A phenylalanine on a surface loop is the landmark of this site on a DUF934 domain-containing protein from Gammaproteobacteria. The binder is a helical miniprotein of 63 residues.

Target sequence: MPKLVKEGAVAEDSWALIDAEADYPADAVAAGEQLILPLAQWLPRRDELLGQAHTGVWLGSKQAPVLLFGETLEDESESVEFDINQLPLIAIDFPVFSDGRGYSYARQLRERYGYKGELRAIGDVLRDQMYFYKRCGFSSFAVRSDRDAEVAATGIGDFSASYQAARDGSPAVLKSRHS

Starting binder: LEDALALIRLIFRTAERRGASEEELRNFLVYMLDGFGIEDPEEIERLREEFERLLREYLRRRQ

This is the structural model for those sequences.
Amino acid sequence: MPKLVKEGAVAEDSWALIDAEADYPADAVAAGEQLILPLAQWLPRRDELLGQAHTGVWLGSKQAPVLLFGETLEDESESVEFDINQLPLIAIDFPVFSDGRGYSYARQLRERYGYKGELRAIGDVLRDQMYFYKRCGFSSFAVRSDRDAEVAATGIGDFSASYQAARDGSPAVLKSRHS
Amino acid sequence: LEDALALIRLIFRTAERRGASEEELRNFLVYMLDGFGIEDPEEIERLREEFERLLREYLRRRQ
């Protein structure tokens, strides 16, 4: 069961992540359960769900934040206006550690769209990357195991882990170039 | 700038352990620059130079 890391510590996670291939959980939504829905399920129900404050949305790596403001999964027009801060949680999926799109999406949400709520990294979330996720705007992190979650929380508070690795592995070549 | 350099180095260290293609790593650089809001051409060039150095070493060691 994944562990939530928030504010530099392992925390209880009251949110259930709904898989992109799962059926829409109408009964759970109606019961007021805290769910993070895939974009495809959230978009057609945006007006209804925004009024409820217990439903979040997650973006896949190919789903840029502009899509939150469209009519369909392909609509980048920004033609639909709403207060993005009505969303209690937005999550972004990292399918693999080397996919950088979520870094860009997080900054867009914070700086372009002014999102102030919980922004969660999900998927292949590495302990060593958590400081950098936070620098791009993420505020919580879903980690897949109890041991990994506690180690990952240490990594958020310990920027020195990345700093130490730079000292131990390779010299910083910031000022010079060799042919 | 320093945080971006640190992330680049971390990604290559992780790739040494888990593997990543050259295309994945190049795409990562583009998106990471945007996520960190790095727009200064001189800073971008410095980051690209370090990235290319690390990429060359990475590709050499994996062959």

That loop residue, the target's F97, meets I11, T14, A15 and R18 of the binder's first helix. The binder's second helix lies along target residues S98 to R107, and both helices reach the target's F132. All structures and outcomes here come from computation, not from binding measurements. Each round mutates the running best, initially the starting design, and is compared with it.

## Round 1

The predicted effect of D3→G + F36→V is strongly negative. The binder's D3 hydrogen-bonds to target Y131 and forms a salt bridge with R135, neither of which glycine can do. At binder position 36, valine keeps target F132 but no longer reaches C136. The binder also moves, bringing its M32 against F132 as its A6 pulls away. Either mutation could be responsible.

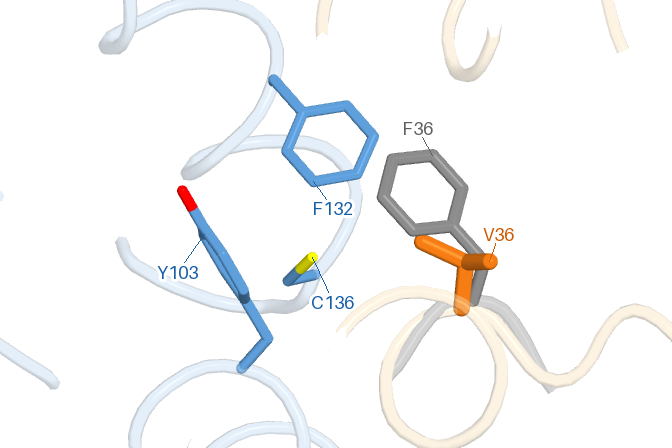
F36→V beside target Y103, F132 and C136, with the old side chain gray, the new one orange and target residues blue. Here and below, any dashes link polar atoms that lie close in one sampled model; the description keeps to bonds found in a majority of the models.

## Round 2

R53→K + L54→G comes out neutral in the prediction. Both positions lie in the binder's third helix, without lasting target contact before or after. The binder settles a little differently and its F28 leaves target D99, apparently at little cost. The starting design remains the running best.

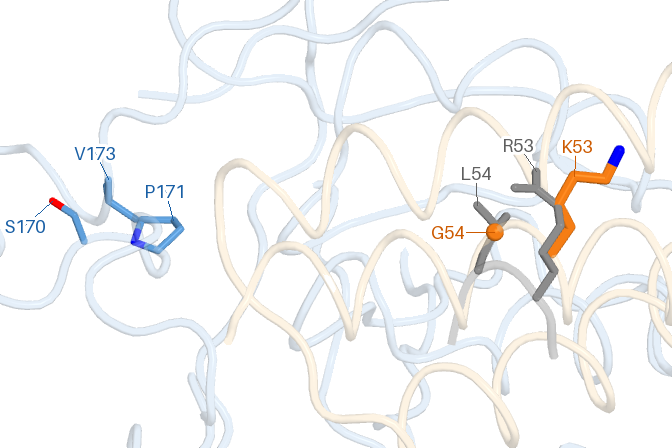
R53→K + L54→G with target S170, P171 and V173.

## Round 3

For D3→K + L10→F, the predicted effect is strongly negative. The binder's K3 still rests against target Y131, but the hydrogen bond and salt bridge are gone, and a positive charge is a poor partner for target R135. In the same binder helix, L10 fits against target D128, Q129 and F132; the larger phenylalanine trades F132 for L126. Charge and fit may both contribute.

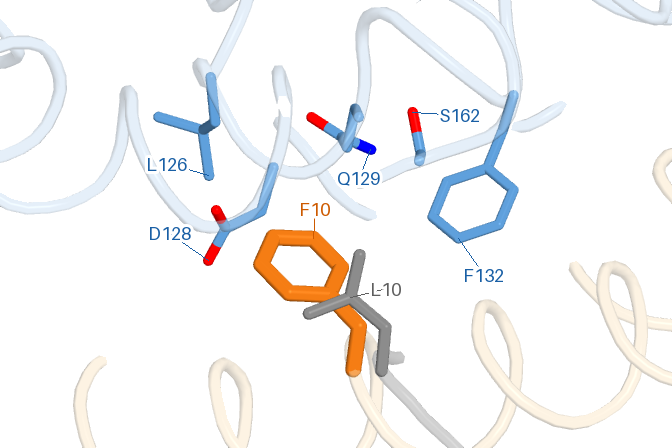
L10→F among target L126, D128, Q129 and F132.

## Round 4

R9→L + A20→F has a large negative predicted effect. Binder position 9 stays clear of the target. In the loop after the first helix, A20 only grazes target F97 and S98, whereas phenylalanine presses against both. The binder repositions, gaining a hydrogen bond from its E24 to S98, while its A15 and R18 lose their packing with F97. The added bulk may displace a better arrangement.

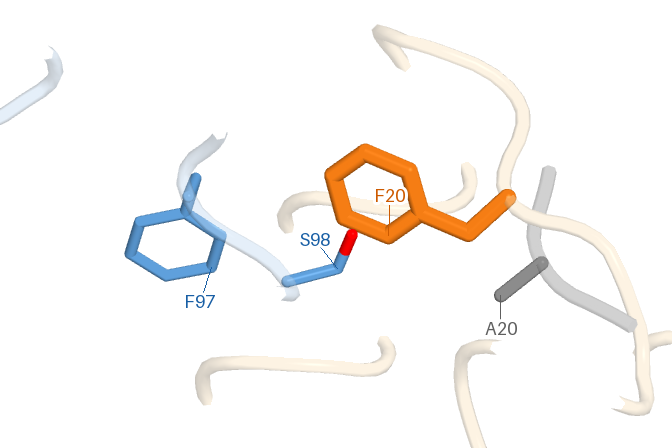
A20→F next to target F97 and S98.

## Round 5

With F36→L + R53→E, the predicted effect is strongly negative. Leucine at binder position 36 touches target R135 and C136 but gives up F132, and the binder's A6 and L7 lose F132 and Y103 respectively. Position 53 remains away from the target. Loss of the ring is the likelier cause, though the charge reversal is not tested alone.

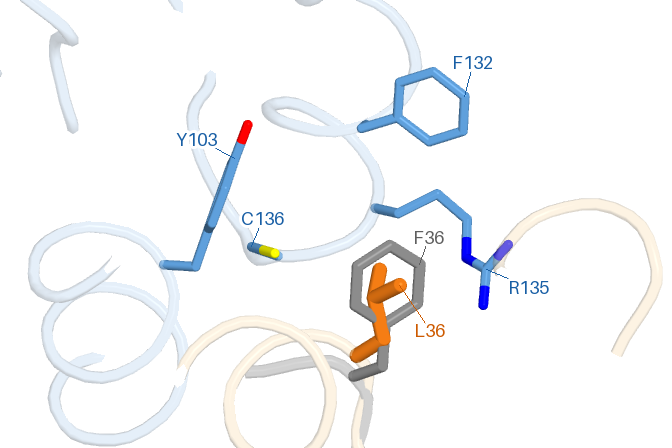
F36→L with target Y103, F132, R135 and C136.

## Round 6

The predicted effect of R18→S + E24→K is negative by a wide margin. The binder's R18 both lies against target F97 and pairs with D124. Serine retains contact with the ring but cannot form the salt bridge. In the second helix, K24 makes fuller contact with target S98 than the glutamate does. The missing charge pair is a plausible explanation, although the lysine could share the blame.

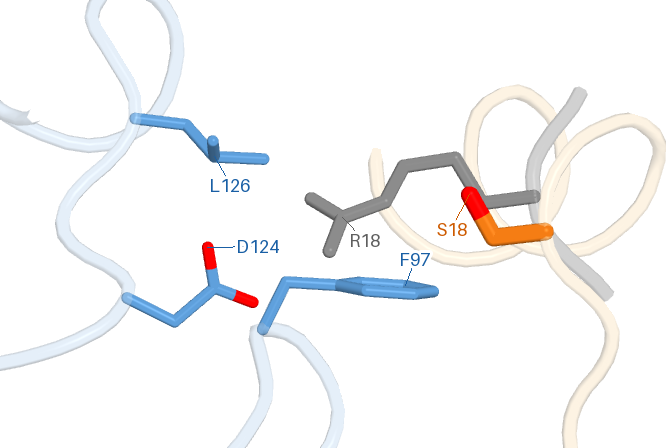
R18→S near target F97, D124 and L126.

## Round 7

E45→S + R53→Q leaves the prediction essentially unchanged. Neither third-helix position engages the target, with old or new side chains, and the interface holds. These polar replacements seem tolerated, but they are not kept.

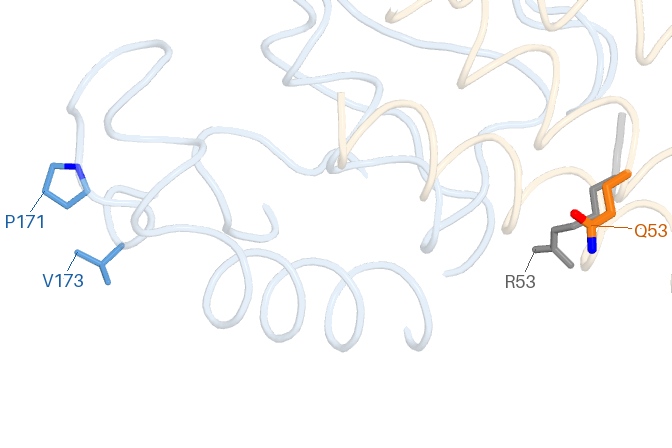
R53→Q with target P171 and V173.

## Round 8

The predicted effect of D3→H + F36→H is neutral. The binder's H3 hydrogen-bonds to target Y131 and R135, engaging the same partners as aspartate without the salt bridge. H36 sits among target Y103, F132, R135 and C136 and hydrogen-bonds to the F132 backbone. The binder's E39 also gains a salt bridge with target R107.

Unlike valine and leucine, histidine preserves a flat ring at position 36, which may be what this spot favors. Gains and losses could also be cancelling. The starting design stays in place.

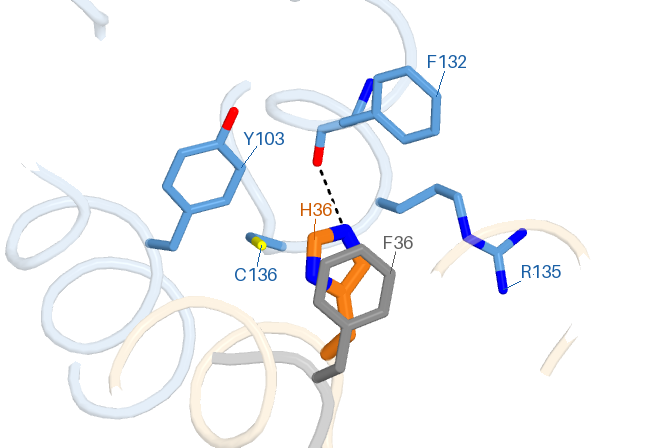
F36→H among target Y103, F132, R135 and C136.

## Round 9

E2→I + R46→I has a positive predicted effect. The binder's E2 has no stable partner, while isoleucine reaches target K175, whose long side chain offers some nonpolar surface. Position 46, in the third helix, stays off the target. The new contact may help, but so might an indirect change from either mutation. Both are carried into the new running best.

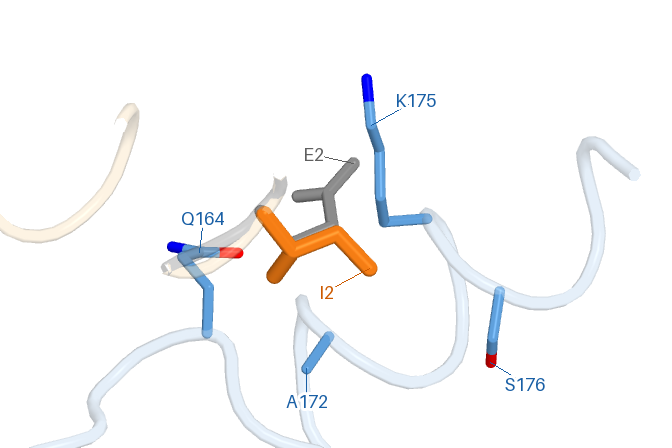
E2→I near target Q164, A172, K175 and S176, with the old binder overlaid on the new pose.

## Round 10

For A20→V + F28→W, the predicted effect is strongly negative. The binder's F28 nestles along target S98, G100 and Y103. Tryptophan adds a hydrogen bond to Y103 but loses G100, and the binder's L7 comes away from Y103. V20 leans on target F97 and S98, and the binder's A15 again loses F97, as it does with phenylalanine at position 20. Both replacements may be too large.

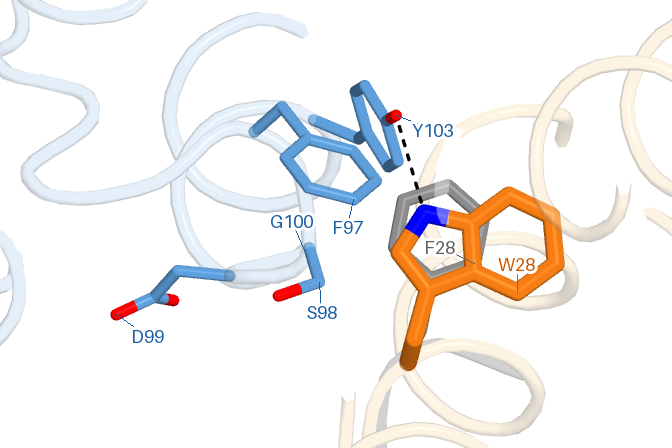
F28→W beside target F97, S98, D99, G100 and Y103.

## Round 11

The predicted effect of D3→N + R9→Y is negative. The binder's N3 keeps the hydrogen bond and packing with target Y131 but, lacking a charge, loses the salt bridge to R135. Y9 picks up target A166. Together with the glycine, lysine and histidine variants, this suggests that position 3 does best when it engages R135 as well as Y131, though each comes with a second mutation.

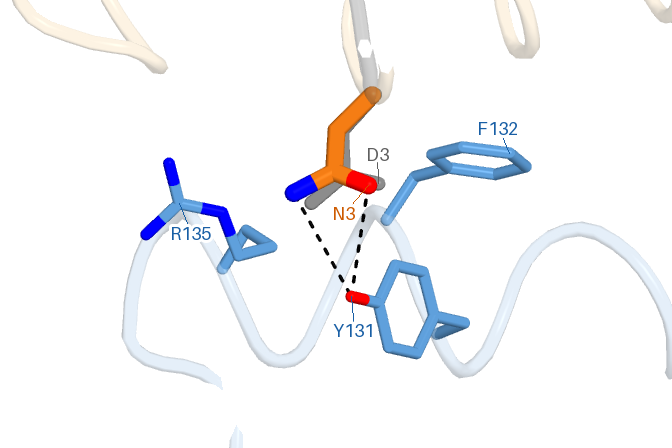
D3→N with target Y131, F132 and R135, the old binder superimposed on the new pose.

## Round 12

With L1→M + I2→M, the predicted effect is positive. Neither methionine at the binder's N-terminus holds a contact with the target, and the isoleucine's contact with target K175 disappears. The contacts do not explain the gain, and they cast doubt on K175 as the reason for round 9. This design becomes the running best, with I46 retained.

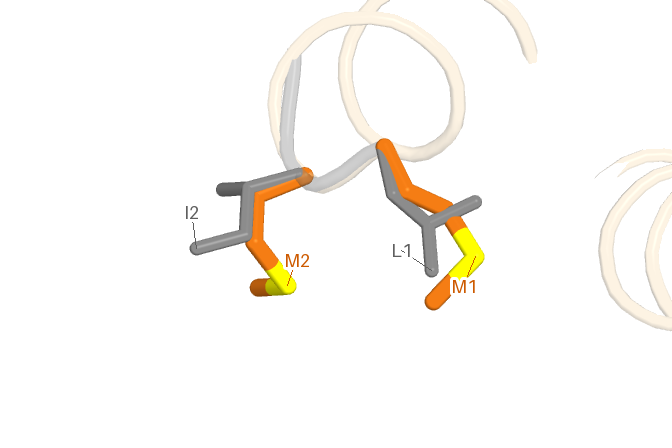
L1→M + I2→M, with the old binder overlaid on the new pose and no target residue close enough to draw.

## Round 13

R17→D + F28→I produces a strongly negative predicted effect. The binder's R17 only brushes target T154, and aspartate makes no lasting contact. I28 keeps target S98 and Y103 but, like tryptophan, loses G100, suggesting that phenylalanine's shape suits this glycine surface. The binder also shifts so that its E24 hydrogen-bonds to S98 while approaching target D99, a probably unfavorable meeting of negative charges.

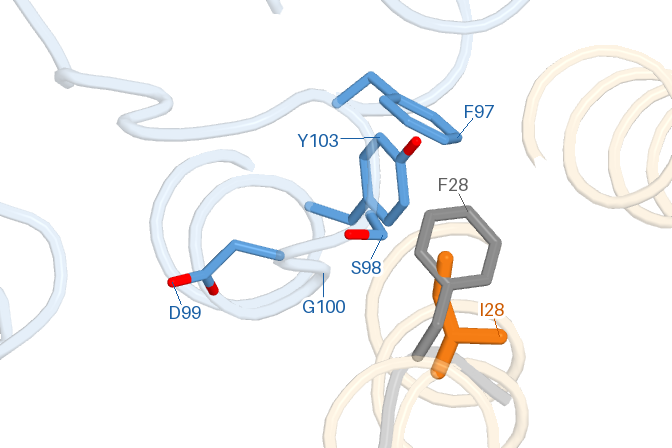
F28→I beside target F97, S98, D99, G100 and Y103.

## Round 14

The predicted effect is negative for L7→F + Y31→G. The binder's F7 keeps target Y103 and F132 and extends to Q129 and Y133. Removing the Y31 ring, however, strips away its packing with target G100 and R101, and glycine can destabilize a helix. The binder's F28 also loses S98 and G100, and its A15 loses F97. Any benefit from F7 cannot be separated from these losses.

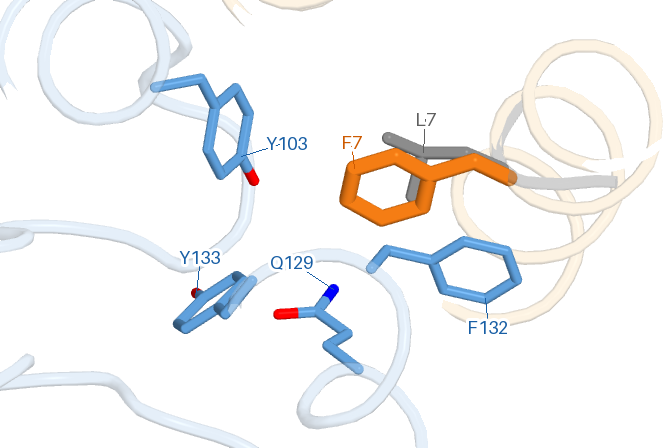
L7→F among target Y103, Q129, F132 and Y133.

## Round 15

A15→Y + G35→Y has a strongly negative predicted effect. In the running best, A15 sits against target F97, and G35 skims target Y103, S104, R107 and C136. The variant cannot be placed reliably, so its contacts are unknown. Crowding by one or both tyrosines is a reasonable guess.

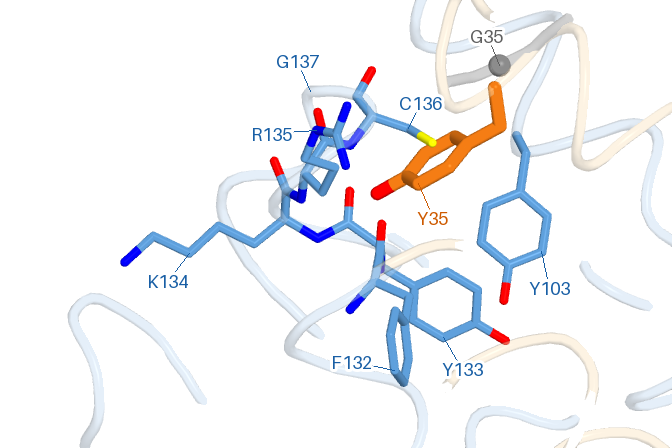
G35→Y near target Y103, F132, R135 and C136, with the variant laid onto the earlier design's pose.

## The resulting design

The overall best comes from round 12 and differs from the start by L1→M + E2→M + R46→I.

Final binder: MMDALALIRLIFRTAERRGASEEELRNFLVYMLDGFGIEDPEEIEILREEFERLLREYLRRRQ

Its predicted interface is confident and much better than the starting one, although none of the changed residues holds a target contact. The original interface largely persists, with the binder's D34 adding a salt bridge to target R107 and its F36 also reaching R135.

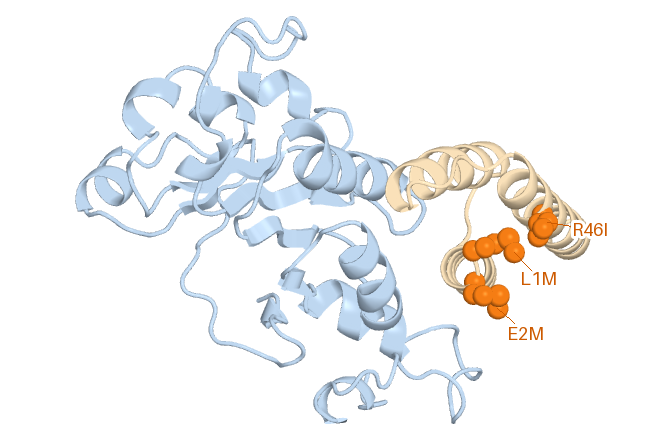
The final complex, with the target pale blue, the binder pale orange and side chains that differ from the start as orange spheres.

## What this target wants

The predictions favor close nonpolar packing around the target's F97, Y103 and F132. The binder supplies it with I11, T14 and A15 against F97, L7 between Y103 and F132, and A6 and L10 against F132. They also favor rings on the second helix: F28 and Y31 over target G100, and phenylalanine or possibly histidine at position 36, beside target F132 and C136.

Around this core, the modelled interface pairs binder D3 with target Y131 and R135, binder R18 with target D124, and binder D34 with target S104 and R107. Histidine appears acceptable at position 3, while D34 is never varied.

Because mutations always come in pairs, the cautions are inferences. The predictions argue against enlarging binder positions 15, 20 and 35, replacing F28, putting an aliphatic side chain at 36, or losing the links to target R135 and D124. They leave the most freedom at the binder's N-terminus and in its third helix.